# Reshaping a minibinder against PemK

We start with a 90-residue, three-helix minibinder lying across the growth inhibitor PemK from Rhodospirillales. Helices 1 and 3 make most of its contacts.

The target: MPGFEVWDLLKVPFPYTNRPVRQHRPALVVRVVQSAGAPDLLWVLMVTSSSHRRWADDIDIDDFRAAGLPAPSMVRTAKIATIEAADAQRIGTLPAEHREAVMQVVAVLSSSLRDGCPPGQ

The starting binder: MEKEKEKEKEEIKEILLERIDMMERNFLRIYDEMKDSDDKEDLKKLEKYLSILLEYKNKMEELLSNPPTNVKELIKKMMKFEAKIMDIYF

Structure prediction before any mutation:
């Protein structure tokens, strides 16, 4: 079955426990995790309005309409979530000019497993 | 058949461990950004984030020390933990 790909922009269920479940928010796929015996999972970075307080490593989406977003937005790289693929709907794709900046953040976040202890003996 | 299921369990455990490591590294990024903040609420959020992260890491290490037979339960626990952290960042 065709699934989601890295760089897809999605509507996903709001992943917060203190928000209404019916609300959907934009999110950017940075990893697709598939394994037999488990639901298909997506690791996403939340996308938020450019009107919110900026944090370090927020990445503006310059052409938000071409990306499928209704308003000026940024990738909030500090807000990483796991979403079941079955709960998501594709709305667009991150423009290519922003992908390197996102990959640099993702590489920092993912590299520590290779620096940690190997599995037992 | 049984070997295939055991391989699937090991793949999922590796993925979950990688996710924990990503969360720890993400905390360090956020800490570096916020540790010198003038806003006391930022510092409270950092403390809460660390507390939740340590609780999750300890619980996850416990579960992985006695390998689970139900991978879906591990995934649900991870996602519930992430939701607690996301509640900090509105």
């Amino acid at each position: 079955m065709p699934g989601f790909e890295v760089w897809d922009l999605l509507k996903v269920p709001f992943p917060y426990t203190n928000r209404p479940v019916r609300q959907h928010r934009p999110a950017l796929v940075v990893r697709v995790v598939q394994s037999a015996g488990a639901p298909d999972l997506l690791w996403v970075l939340m996308v938020t309005s450019s009107s919110h307080r900026r944090w370090a490593d927020d990445i503006d989406i310059d052409d938000f309409r071409a990306a499928g977003l209704p308003a000026p937005s940024m990738v909030r790289t500090a807000k990483i979530a796991t979403i079941e693929a079955a709960d998501a709907q594709r709305i667009g794709t991150l423009p290519a000019e922003h992908r390197e900046a996102v990959m640099q953040v993702v590489a920092v976040l993912s590299s520590s497993l290779r620096d940690g202890c190997p599995p037992g003996q | 058949m049984e070997k295939e299921k055991e391989k699937e369990k090991e793949e999922i455990k590796e993925i979950l461990l990688e996710r924990i490591d990503m969360m720890e590294r993400n905390f360090l990024r956020i800490y570096d950004e916020m540790k010198d903040s003038d806003d006391k609420e930022d510092l409270k959020k950092l403390e809460k984030y660390l507390s939740i992260l340590l609780e999750y890491k300890n619980k996850m290490e416990e579960l992985l020390s006695n390998p689970p037979t139900n991978v879906k339960e591990l995934i649900k626990k991870m996602m519930k933990f992430e939701a607690k952290i996301m509640d900090i960042y509105f």

Helix 1 runs over the target's V33, W43, I80 and L109, while helix 3 meets the target strand around T82. Every structure and every effect on binding here comes from computation, with no experiment behind it. As we go, residues belong to the binder unless I call them the target's.

## Round 1

The binder bearing I15→V + R19→M + M22→I + N26→I is predicted to stick better than the start. Along helix 1, V15 gains the target's W43, and I22 adds the target's I80 and S110. M19 and I26 give up hydrogen bonds but keep their packing. Nonpolar side chains plausibly suit this greasy patch, and all four carry forward.

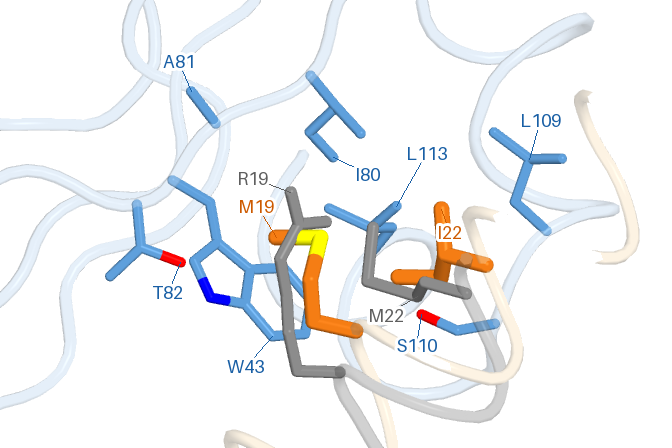
M22→I and R19→M near the target's W43, I80 and L109, with old side chains gray, new ones orange and target residues blue. The close-ups each come from a single predicted structure, whose polar contacts are dashed; a bond that most other predictions lack is treated as absent in the text.

## Round 2

Once I12→F + M19→L + R25→Y + K72→I is introduced, predicted binding becomes far weaker. The original residues touch the target's A38, W43, L109 and P39, respectively. The variant has no reliable placement, so contacts cannot tell us why.

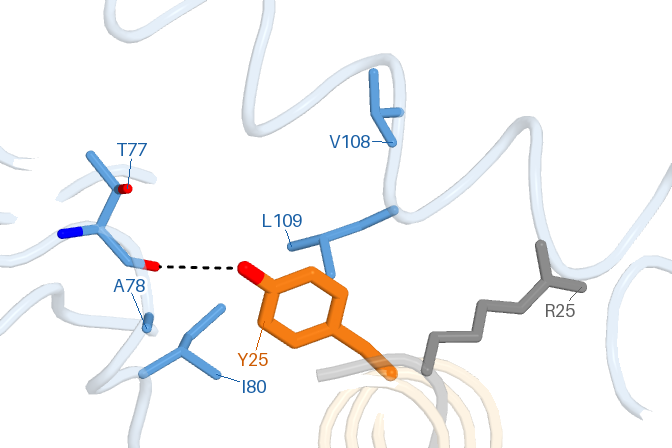
R25→Y beside the target's V108 and L109.

## Round 3

E18→D + E33→D + E82→K + D87→L makes computed binding much weaker, leaving the pose uncertain. In the running best, E18 forms a salt bridge with the target's R31, and E82 hydrogen-bonds to the target's T82. Shortening one and reversing the other's charge could disrupt both.

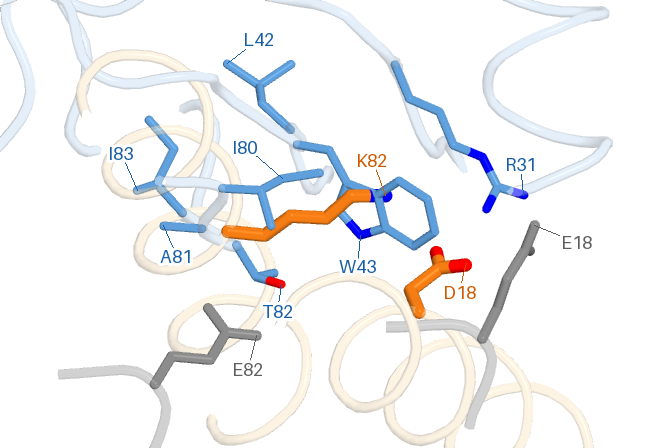
E18→D and E82→K, overlaid on the earlier pose near the target's R31 and T82.

## Round 4

We change the binder by E18→T + I22→K + E33→Q + E82→Q, and a large predicted impairment follows. T18 loses the salt bridge and the hydrogen bonds to the target's S110 and S112. K22 brings charge into the nonpolar patch, and Q82 bonds only to the backbone of the target's T82.

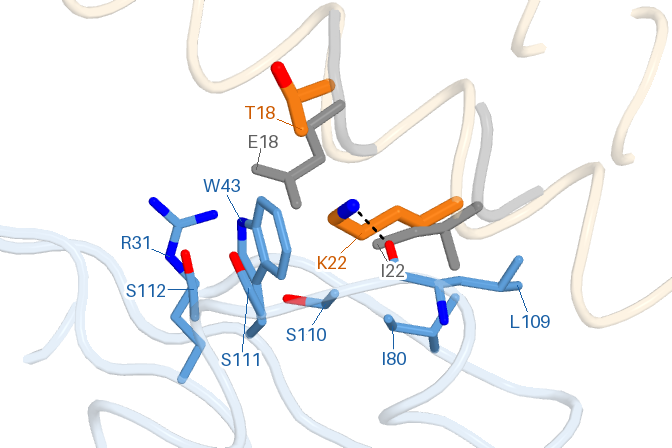
I22→K and E18→T near the target's R31, W43 and S110.

## Round 5

With R25→N + D39→N + E82→D + M86→P, the binder is expected to stick far worse than the running best. The pose moves, and D82 no longer bonds to the target's T82. Proline, an awkward helix residue, gives up most of M86's packing against the target's F14, M46, K79 and A81.

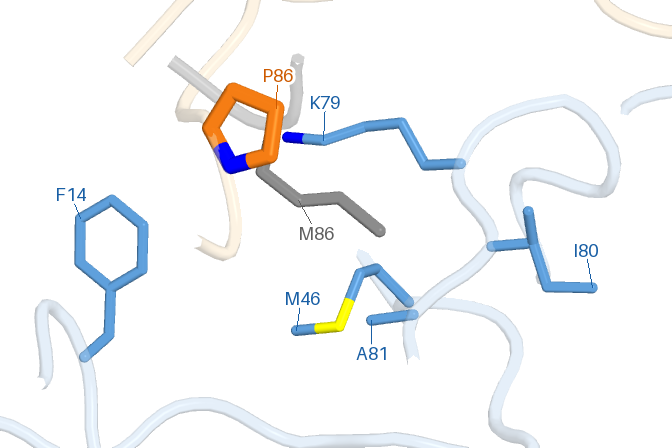
M86→P beside the target's F14, M46 and K79.

## Round 6

Introducing V15→N + M19→E + I26→V gives a much weaker binder in the model, with no dependable pose. Polar groups replace side chains that cover the target's V33, W43 and I80, and burying them is probably costly.

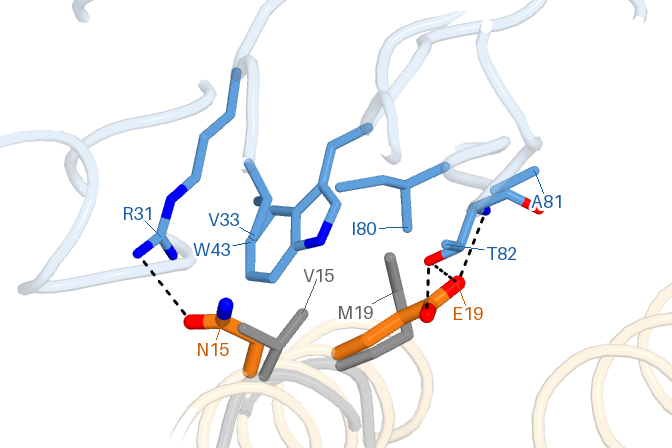
M19→E and V15→N near the target's V33, W43 and I80.

## Round 7

E8→A + M79→N + A83→I weakens predicted binding sharply. Alanine cannot reproduce E8's hydrogen bond to the backbone of the target's A38, and asparagine replaces a nonpolar contact with the target's T82. Without a trustworthy pose, the cause stays open.

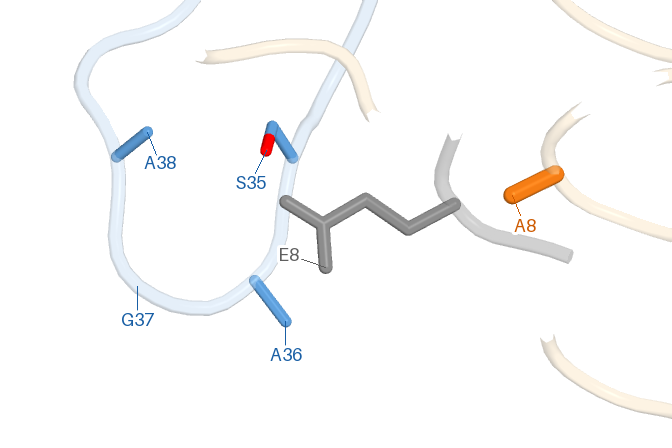
E8→A beside the target loop from S35 to A38.

## Round 8

Next comes E18→I + V71→A + E82→K, and the computed result is a severe impairment, with the placement unresolved. V71 only grazes the target's A38, so losing the two hydrogen-bonding glutamates seems the likelier explanation.

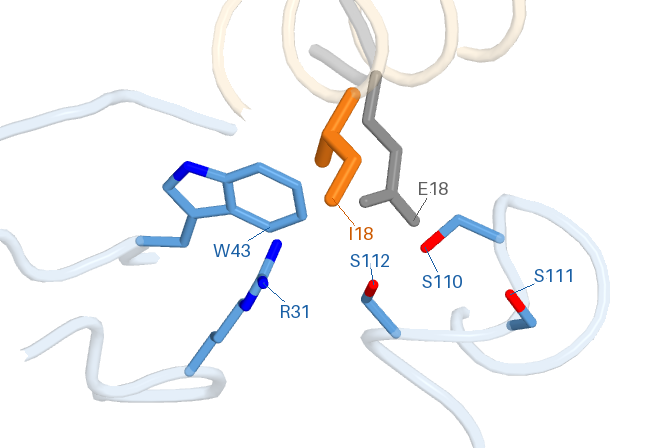
E18→I, overlaid on the earlier pose near the target's R31, S110 and S112.

## Round 9

The binder bearing E18→R + I26→M + K72→M + E82→S is predicted to hold on far less well. No convincing pose emerges. Arginine may be repelled by the target's R31, and serine may be too short to reach the target's T82.

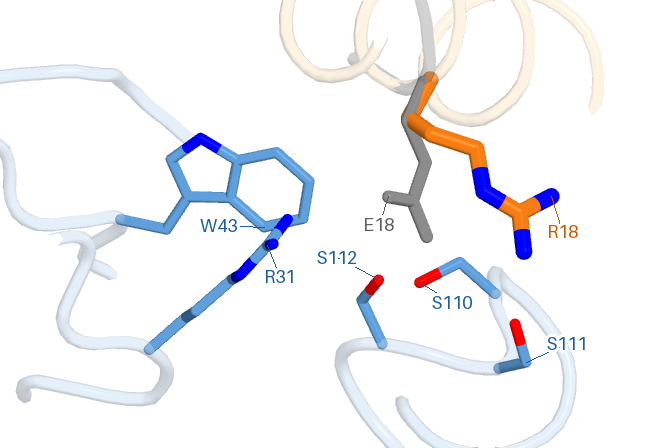
E18→R, overlaid on the earlier pose near the target's R31 and W43.

## Round 10

Once R25→L + E33→Q + K72→S + M79→D is in, modelled binding becomes much weaker. Leucine cannot donate R25's hydrogen bond to the backbone of the target's V108, and aspartate puts charge where methionine meets the target's T82. Either could matter, but the pose is too uncertain to say.

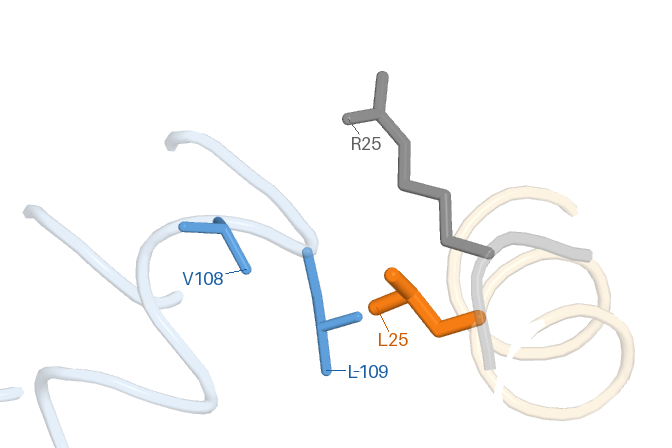
R25→L, overlaid on the earlier pose near the target's V108 and L109.

## Round 11

M79→T + M86→Y + D87→Q makes expected binding far weaker. The binder shifts, and none of these helix 3 positions keeps a stable contact. Tyrosine may fit poorly where flexible methionine nestles against the target's M46 and K79.

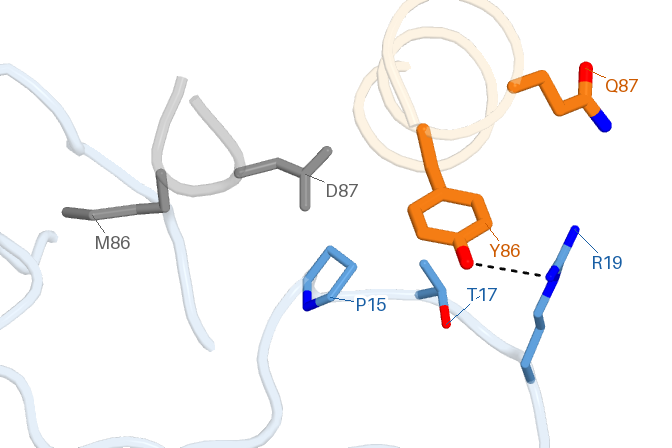
M86→Y and D87→Q near the target's P15, T17 and R19, with the old binder overlaid on the new pose.

## Round 12

We change the binder by E8→D + E11→S + M23→Q, and the prediction is an enhancement. D8 bonds to the backbone of the target's A36 instead of A38, while S11 loses a hydrogen bond to the target's S35. Where M23 merely brushes the target's I80, Q23 bonds to its backbone, perhaps satisfying an exposed polar group. This becomes the running best.

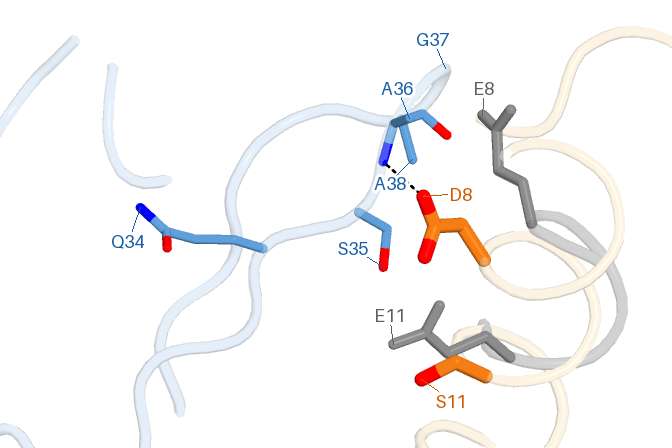
E8→D and E11→S beside the target's S35, A36 and A38.

## Round 13

Carrying E18→K + I22→D + E33→G + A83→Y, the binder is computed to stick far worse. K18 loses the salt bridge with the target's R31. D22 picks up hydrogen bonds to the target's S110 and S112 but abandons the target's I80 and L109 as the pose shifts, apparently a poor trade.

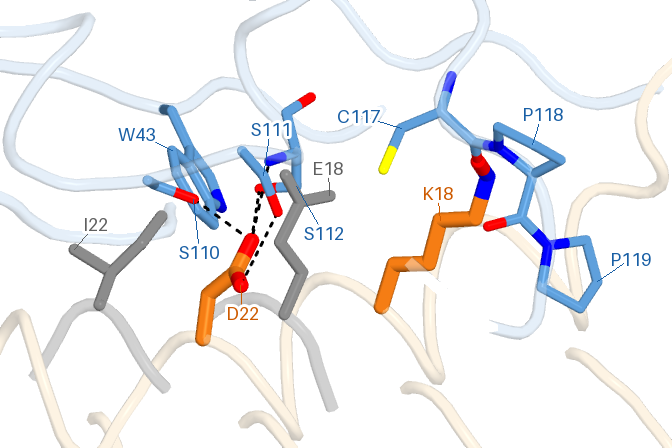
I22→D and E18→K near the target's W43, S110 and S112.

## Round 14

With E18→W + I75→Y + A83→Y + Y89→E introduced, we get a much weaker predicted binder. W18 lies against the target's W43 and L113 but lacks glutamate's polar bonds, and Y75 loses the target's P39. E89's new salt bridge to the target's K79 evidently does not compensate.

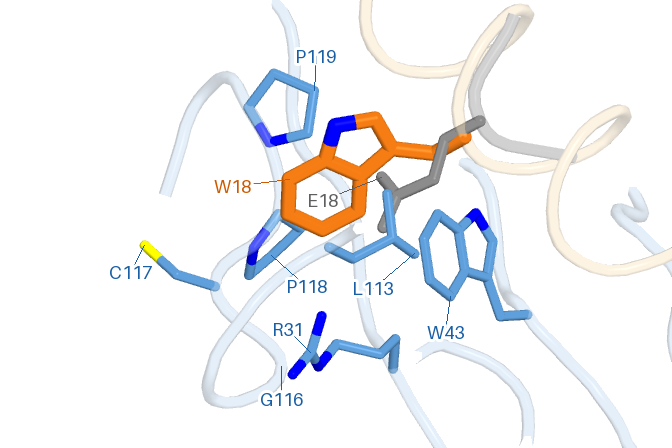
E18→W among the target's R31, W43 and L113.

## Round 15

S11→A + I85→E + I88→F makes essentially no difference to predicted binding. A11 sheds a marginal contact with the target's S35. E85 and F88 bond to the target's K79 through their backbones, which may explain the tolerance. The running best stays.

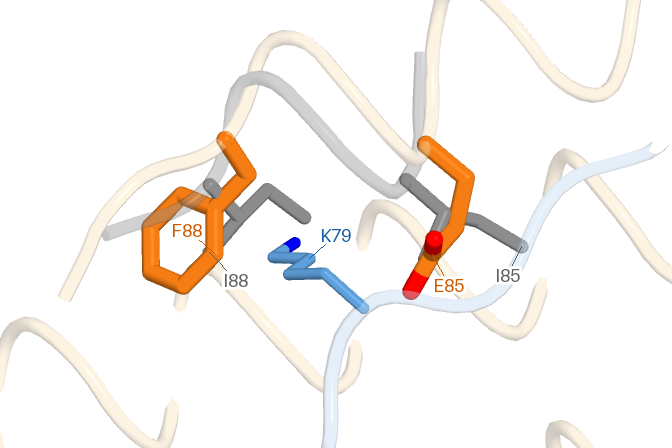
I88→F and I85→E beside the target's K79.

## Round 16

The binder is changed by S11→L + I30→L + M79→I + I88→Y, and modelled binding improves. L11 now covers the target's V33 and S35, and L30 settles against the target's W55. I79 keeps the target's T82 and trades Y16 and E84 for I83, while Y88 preserves its backbone bond. Fuller nonpolar packing is a reasonable explanation, and we keep all four.

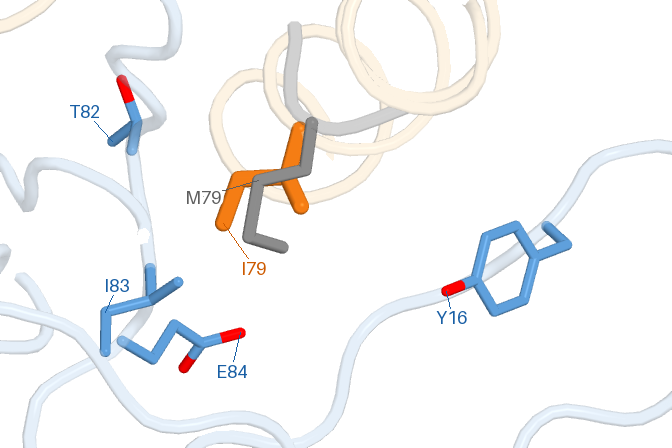
M79→I near the target's Y16, T82, I83 and E84.

## Round 17

The binder bearing D8→T + V15→T + K76→R + M86→Q should, by prediction, stick about as well as the running best. T8 still bonds to the target's A36, and T15 still touches the target's W43. R76 loses a salt bridge with the target's E84. Q86 exchanges some packing for a bond to the backbone of the target's I80, possibly offsetting the losses. Nothing carries forward.

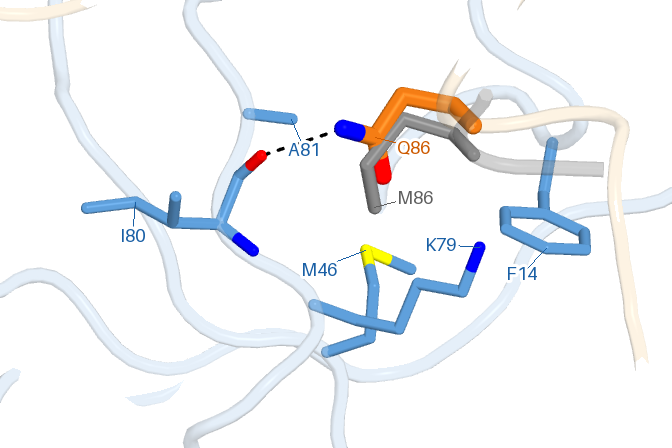
M86→Q near the target's M46, I80 and A81.

## Round 18

Once M19→N + I22→T + R25→M + R29→E is introduced, computed binding becomes far weaker. N19 loses the target's I80, T22 the target's W43, and M25 the target's V108 and L109. E29 forfeits the salt bridge to the target's D57, which would presumably repel it.

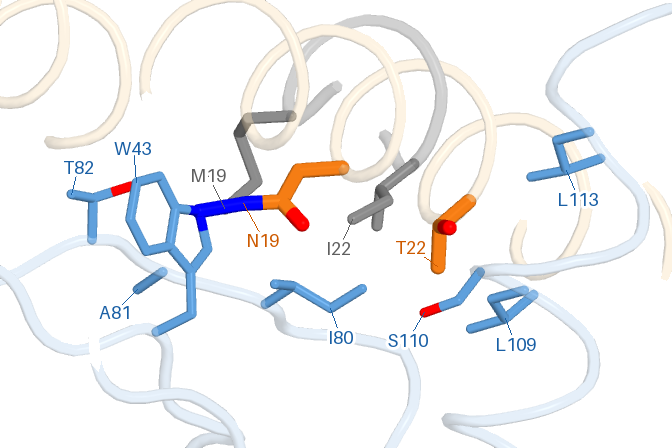
I22→T and M19→N near the target's W43, I80 and L109.

## Round 19

D21→A + I26→N + R29→Y + E82→D weakens predicted binding greatly. In a shifted pose, N26 loses the target's L109, and Y29 cannot form the salt bridge to the target's D57. D82 again misses the bonds to the target's T82, probably for lack of reach.

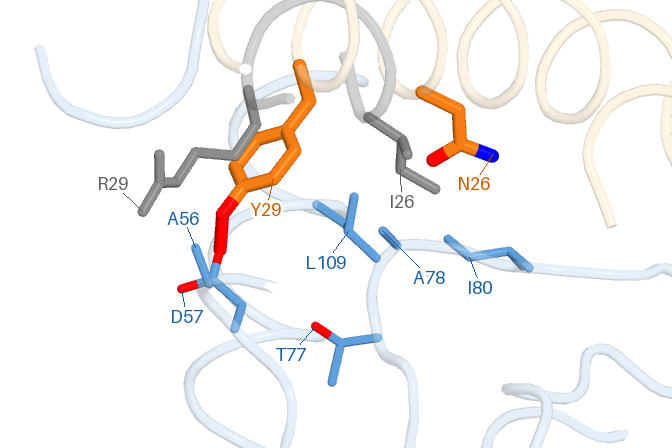
R29→Y and I26→N near the target's D57, A78 and I80.

## The overall best

Our best design comes from round 16 and includes the substitutions from rounds 1 and 12. It is predicted to bind far better than the start, with a confidently modelled interface.

Its sequence: MEKEKEKDKELIKEVLLEMIDIQERIFLRLYDEMKDSDDKEDLKKLEKYLSILLEYKNKMEELLSNPPTNVKELIKKMIKFEAKIMDYYF

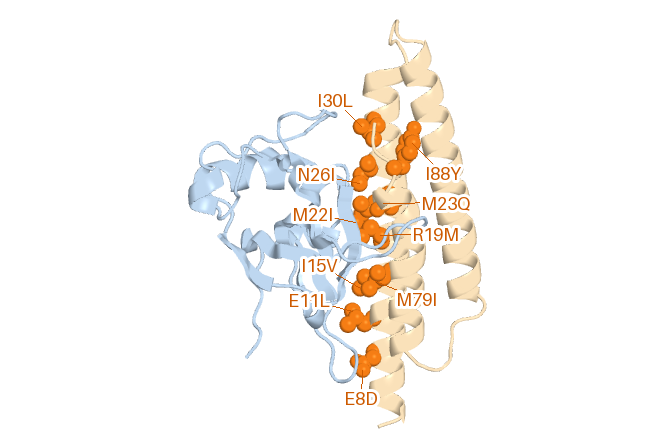
The final complex, with the target pale blue, the binder pale orange and side chains that differ from the start as orange spheres.

## What this target wants

Substitutions always come in groups here, so lessons about single positions are inferences.

The predictions favor a nonpolar face on helix 1, with L11, V15, M19, I22, I26 and L30 covering the target's V33, W43, I80, L109 and W55. On helix 3, they favor I75 against the target's P39 and L41, and I79 against the target's T82 and I83.

Around that packing, they favor well-placed polar groups. E18 engages the target's R31, S110 and S112, E82 the target's T82, and R29 the target's D57. D8, Q23 and R25 bond to the target's backbone. There appears to be some freedom at 85 and 88, where the binder's backbone makes the contact, and room for threonine at 8 and 15 or glutamine at 86.

The predictions argue against charge at 19 or 22, proline or tyrosine at 86, and replacing R25 or R29. Most consistently, they favor keeping E18 and E82: every variant that alters either, even to aspartate, is predicted to bind far worse.